The target was the conjugal transfer protein TraB from Streptomycetaceae, possibly a single domain of it. The site was a largely helical surface of mixed nonpolar and charged residues, which a 74-residue minibinder faced mainly with its third helix.

Target sequence: MSSGNTGETVTSDDNSYKAIQAKLTRLSNALDDKAAELEVLQNRMKANAKKAQDTAQAIEHADLDPRFVELTSAVSTALGGAAVHIQRLTEDTVASASHSRVLQRSHARFYGELDEVRSNRREKTPKPGFFDD

Starting binder, the first baseline: MSEVEKLKEKLREALEKHGFLESKEGRKKAVSEMVELAREFSDEISQLEILEIISEVLADVIEEKFKELKEKKS

A model of the two together, with the target as the first chain:
Amino acid sequence: MSSGNTGETVTSDDNSYKAIQAKLTRLSNALDDKAAELEVLQNRMKANAKKAQDTAQAIEHADLDPRFVELTSAVSTALGGAAVHIQRLTEDTVASASHSRVLQRSHARFYGELDEVRSNRREKTPKPGFFDD
Amino acid sequence: MSEVEKLKEKLREALEKHGFLESKEGRKKAVSEMVELAREFSDEISQLEILEIISEVLADVIEEKFKELKEKKS
Repeated sequence: MSSGNTGETVTSDDNSYKAIQAKLTRLSNALDDKAAELEVLQNRMKANAKKAQDTAQAIEHADLDPRFVELTSAVSTALGGAAVHIQRLTEDTVASASHSRVLQRSHARFYGELDEVRSNRREKTPKPGFFDD
Repeated sequence: MSEVEKLKEKLREALEKHGFLESKEGRKKAVSEMVELAREFSDEISQLEILEIISEVLADVIEEKFKELKEKKS
């Protein structure tokens, strides 16, 4: 958006390219960090769900109060479902980080060539506006 | 006491107060209070971490109740 460097002679397109690249790098890093956090939560959720499931199975075999069996089974099922949903979120976050990097590479390929052409100019071109500034 | 430990304690109190494992009505009341607690702690603990904390407390409470009932039956 804004250049942030008042003394530069480069065009606003050059500042926009570098700003977009920086933003995409920050996004990719943030998604990686979130994915790592989600993997920890996913593992904890799986452990909690397994614990509830093992307990529910033990309750079934222990011939205990049917109301307790029903309630623990319902909780075990709900925790299993929550674990699957967190796993899905982890997978989606990893995929988003990958997509962000693909976008970053595409942006660099398309606009990095334009930025390099402008940086390598040694003389003023006779046809201004060919790149629309 | 950490905010996580405070939340765990309040979750256990809610489960015990309403008789979470004793009736369908108690379960509904306990869940309602747990949702309120999740909102109360949301500024200090992320929603996903609160979900994990809730799941941990539920798994632990079920296991503890099972052990209690097994002792009385034997």

All structures and effects on binding described here were computed by a prediction model, and none was measured in a laboratory.

## Mutant 1: E52G/S55T

On binder helix 3, E52 lay against target L41, R44 and M45, and S55 against target M45, N48 and L79; both hydrogen-bonded to N48. In predicted binding, E52G/S55T was a large step backward from the baseline. The binder could not be placed reliably. Glycine may have removed packing and destabilized the helix, but neither swap was tested alone.

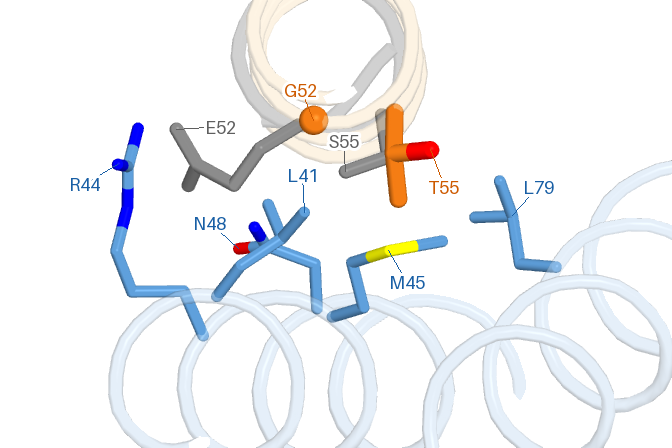
E52G/S55T near target L41, R44, M45 and N48, with old side chains gray, new ones orange and target residues blue. The close-ups each come from a single predicted structure, whose polar contacts are dashed; some don't hold up in repeat predictions, and the text doesn't count them.

## Mutant 2: R27Q/L58M/A59V

R27, on binder helix 2, touched target L71; on helix 3, L58 grazed target V75 and A59 met target N48 and K51. The R27Q/L58M/A59V mutant was predicted to bind more strongly and became the baseline. Q27 added a hydrogen bond to the L71 backbone, M58 brushed target L79, and V59 kept alanine's partners. The new bond and valine's extra bulk may have helped, though their contributions were not separated.

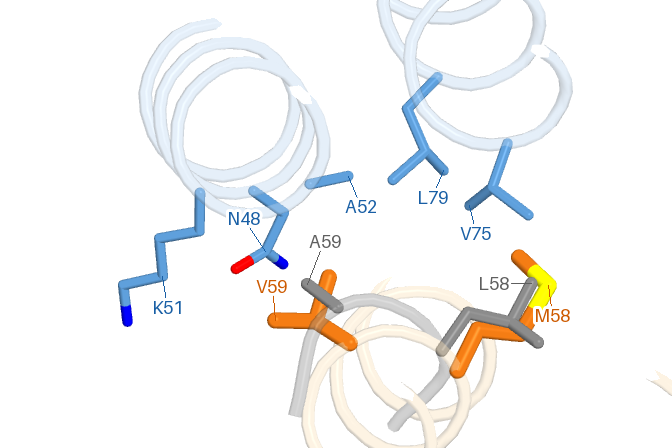
L58M/A59V beside target N48, K51, V75 and L79.

## Mutant 3: E22W/L69I

Binder loop residue E22 lightly touched target R67 and L71, while L69 on helix 3 rested on target F68. The modelled effect of E22W/L69I was to reduce binding. Both new residues touched F68, and I69 also reached target L64, but binder K65 lost its F68 contact. Crowding around that ring was one possible cause.

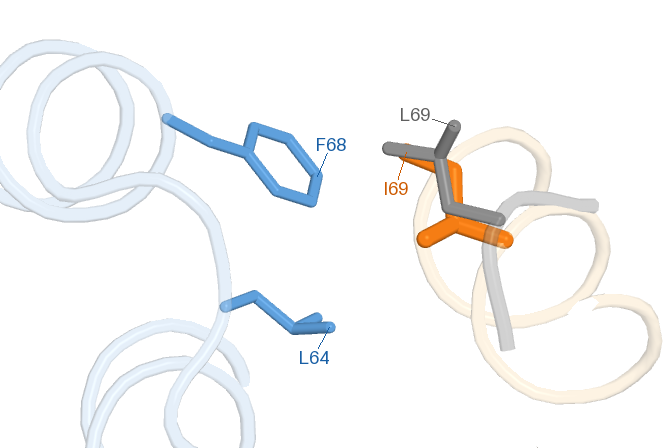
L69I beside target L64 and F68.

## Mutant 4: Q27M

Binder Q27 lay against target L71 and hydrogen-bonded to its backbone. With Q27M present, the binder's hold was expected to loosen. Methionine kept the packing but lacked glutamine's amide, which suggested that the hydrogen bond mattered.

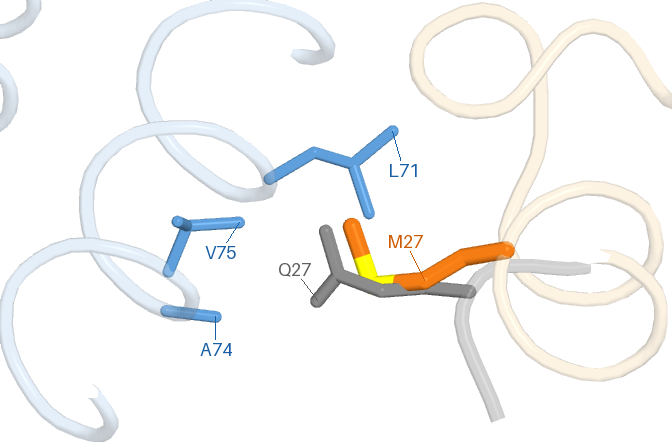
Q27M near target L71, A74 and V75.

## Mutant 5: V59Q

Binder V59 sat against target N48 and K51. For V59Q, the model expected binding to fall sharply. Glutamine touched target K51 and A52 and hydrogen-bonded to T55 and the A52 backbone. Those bonds apparently did not repay the cost of fitting a longer, polar side chain into a space suited to valine.

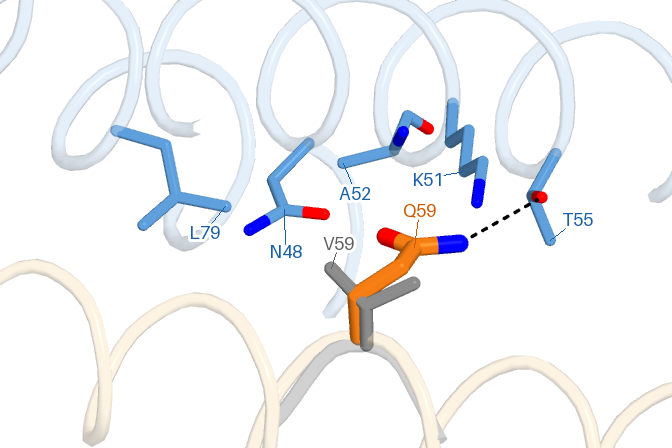
V59Q among target N48, K51, A52 and T55.

## Mutant 6: K24R/E52M

K24, on binder helix 2, formed a salt bridge with target E70; binder E52 formed one with target R44 and touched L41. In predicted binding, K24R/E52M was an improvement, and it became the baseline. R24 only grazed target L71 and A74, whereas M52 lay across target L41, R44 and M45, and binder D56's precursor in the sequence is not needed to explain the packing. Binder E56 took over the pairing with R44. Methionine plausibly suited this partly nonpolar patch, although either swap could have contributed.

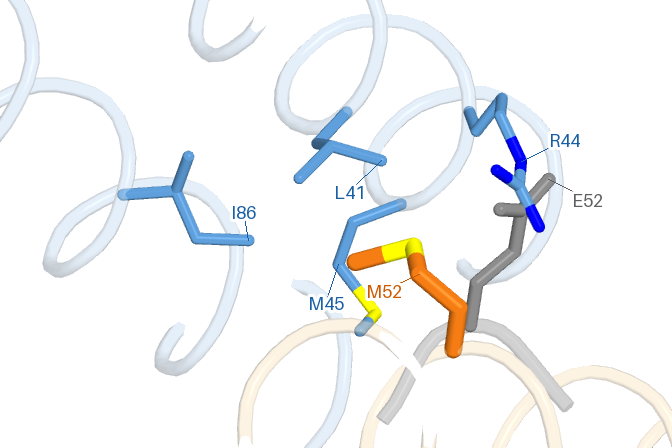
E52M beside target L41, R44 and M45.

## Mutant 7: E56D

E56, on binder helix 3, formed a salt bridge with target R44. The E56D mutant was predicted to bind more strongly and was carried forward. Aspartate kept the bridge and added a hydrogen bond to target N48, while binder L48 shifted onto target E37 and L38. The shorter side chain probably placed its carboxylate within reach of both polar partners.

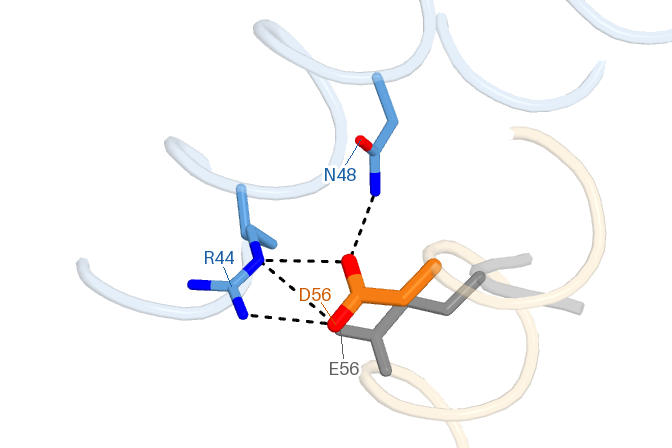
E56D with target R44 and N48.

## Mutant 8: S55A/V59A

Binder S55 hydrogen-bonded to target N48, and binder V59 touched N48 and K51. In the model, S55A/V59A greatly reduced binding. A55 met target M45 but could not form the bond, and A59 retained only N48. Losing the hydroxyl, valine's bulk or both likely weakened the middle of the interface.

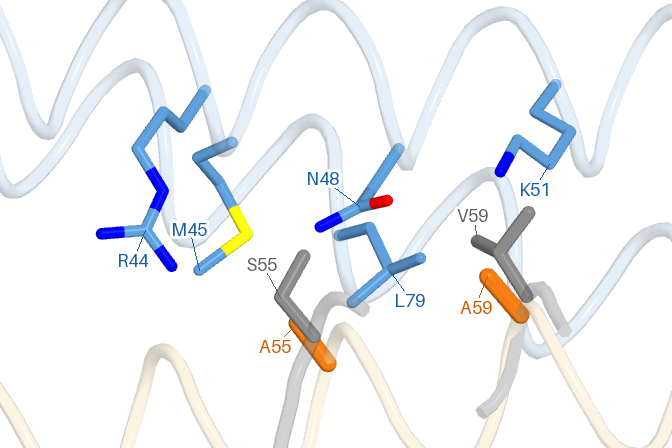
S55A/V59A near target M45, N48 and K51.

## Mutant 9: Q27F

Binder Q27 still hydrogen-bonded to the backbone of target L71. With Q27F, the predicted hold loosened. The ring covered target L71 and V75, while binder F20 lost contact with V75. As with methionine, nonpolar packing seemed a poor substitute for the hydrogen bond.

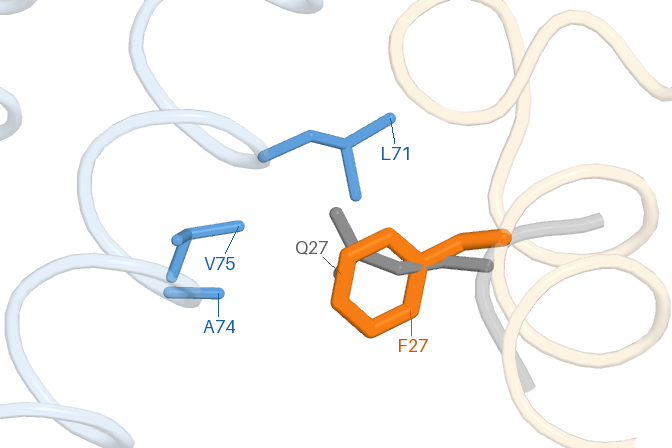
Q27F beside target L71, A74 and V75.

## Mutant 10: R24L/L69F

Binder R24 leaned on target L71, and binder L69 on target L64 and F68. For R24L/L69F, the model expected binding to fall. Both new residues kept the same partners, so the contacts did not explain the loss.

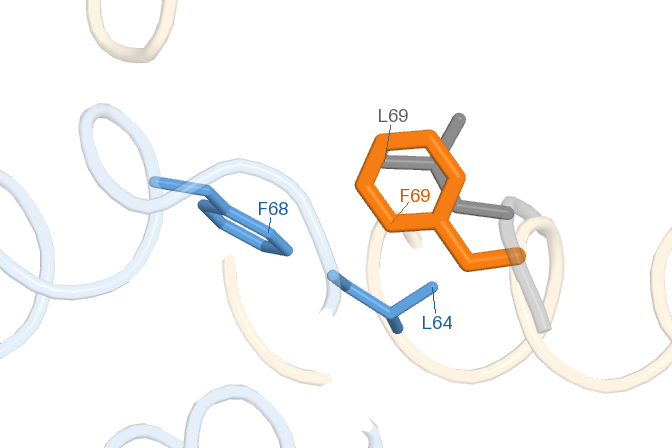
L69F against target L64 and F68.

## Mutant 11: L51A/I62R

On binder helix 3, L51 touched target L41, and I62 nestled among target T55, T72 and V75. L51A/I62R was a major setback in predicted binding. No dependable arrangement of the complex emerged. Forcing a long, charged arginine into isoleucine's place was a plausible cause, though shortening L51 may also have hurt.

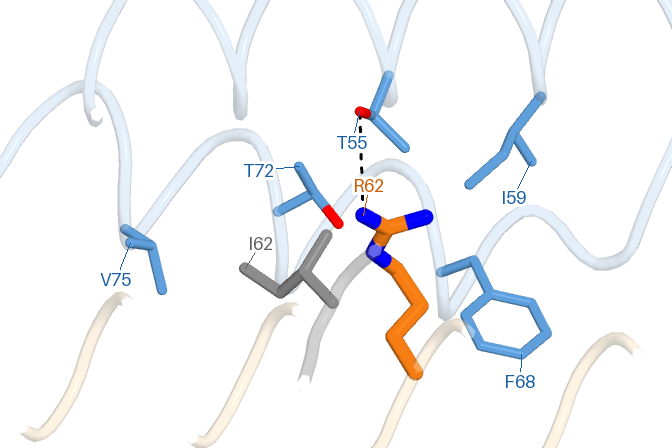
I62R among target T55, I59, F68, T72 and V75.

## Mutant 12: R24K/Q27F/M52E

Binder R24 and Q27 both engaged target L71, while binder M52 covered target L41 and R44. The R24K/Q27F/M52E mutant was predicted to bind less strongly. K24 and E52 regained salt bridges with target E70 and R44, respectively, but F27 again traded the backbone bond for packing. Because Q27F had been unfavorable alone, the effect of the two reversions remained unclear.

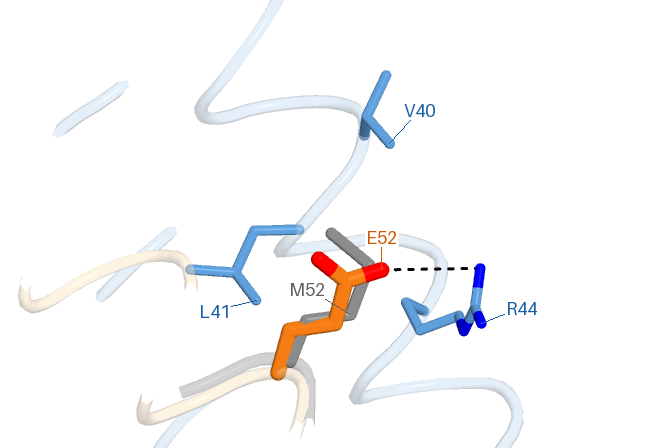
M52E near target V40, L41 and R44.

## Mutant 13: L51M

Binder L51 rested on target L41. L51M left modelled binding about where it was and was not kept. Methionine also reached target M45, but its greater flexibility may have offset the added contact.

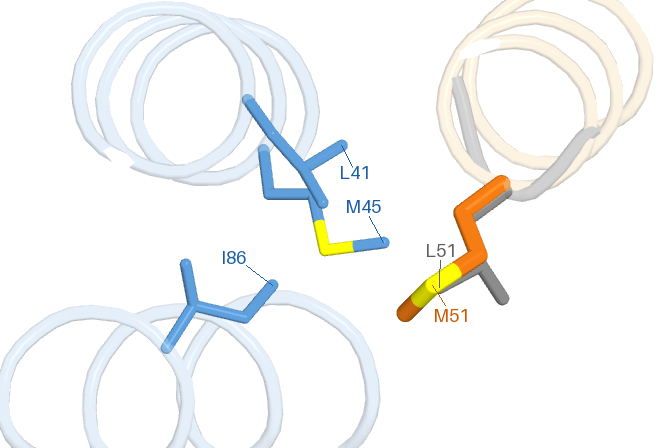
L51M beside target L41, M45 and I86.

## Mutant 14: E22D/F66Y

Binder E22 had a backbone hydrogen bond with target R67, and F66 on helix 3 spanned target T55, A58, I59 and L64. With E22D/F66Y, the hold was expected to stay much the same, and the baseline stood. D22 only skimmed target R67 and L71. Tyrosine kept phenylalanine's partners, suggesting room for its hydroxyl.

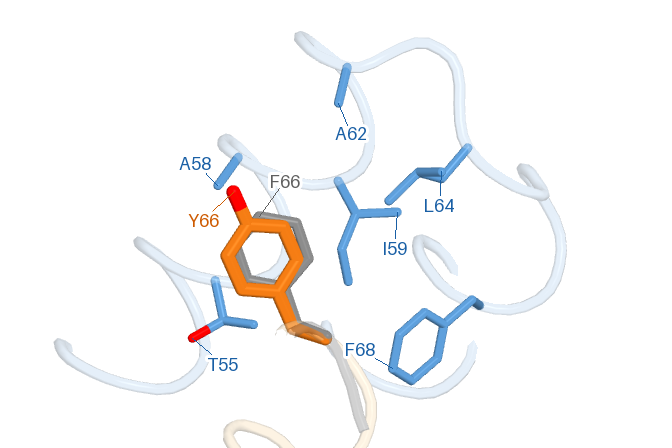
F66Y among target T55, A58, I59 and L64.

## Mutant 15: F66A/L69V

Binder F66 covered target T55, A58, I59 and L64, and binder L69 touched target L64 and F68. For F66A/L69V, the model expected binding to hold roughly steady, and neither swap was kept. A66 met target I59 and F68, V69 met target I59, L64 and D65, and binder K70 also reached I59. This repacking may have compensated for the missing ring.

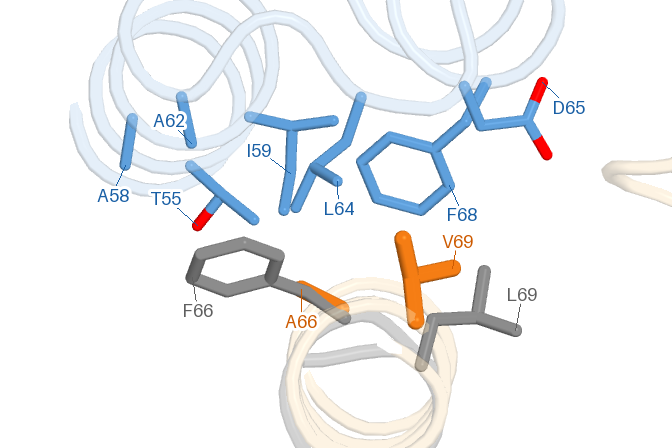
F66A/L69V near target I59, L64, D65 and F68.

## Mutant 16: I62A

Binder I62 filled the space among target T55, T72 and V75. In predicted binding, I62A was a step backward. Alanine scarcely reached T55 and T72 and lost V75, probably leaving a gap.

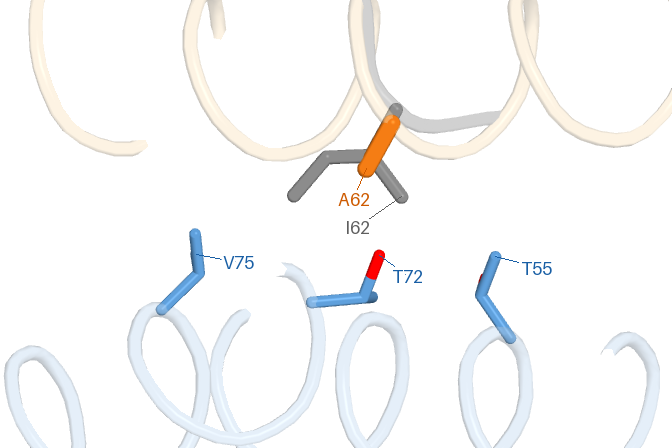
I62A with target T55, T72 and V75.

## The best design and what the predictions favored

Mutant 7 was best overall. It carried K24R/R27Q/E52M/E56D/L58M/A59V, had a confidently modelled interface and was predicted to bind far better than the starting binder.

Final sequence: MSEVEKLKEKLREALEKHGFLESREGQKKAVSEMVELAREFSDEISQLEILMIISDVMVDVIEEKFKELKEKKS

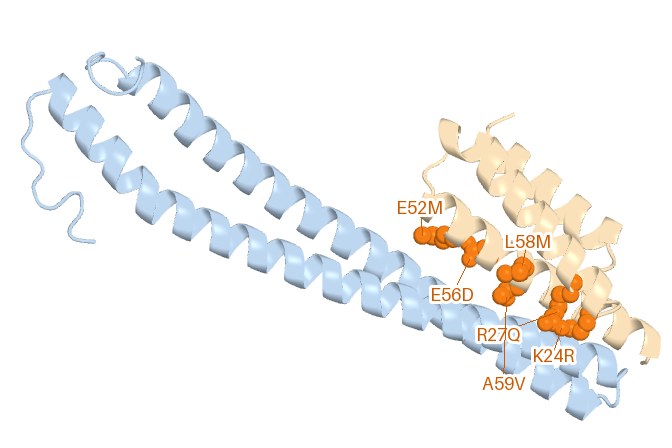
The final complex, with the target pale blue, the binder pale orange and side chains changed from the start as orange spheres.

The predictions favored a binder helix combining short polar residues with compact nonpolar ones: aspartate at 56 for target R44 and N48, valine at 59 against target N48 and K51, and isoleucine at 62 among target T55, T72 and V75. On helix 2, they favored glutamine at 27, bonded to the backbone of target L71. Binder S55, bonded to target N48, and binder M52, over target L41 and R44, also appeared useful, but were tested only in combined swaps. Binder R24 and M58 were retained without separate evidence of benefit.

The model tolerated methionine at binder position 51 and, within paired swaps, tyrosine or alanine at 66. It disfavored nonpolar replacements at 27, a long polar residue at 59 and a small one at 62, and strongly disfavored E52G/S55T, S55A/V59A and L51A/I62R.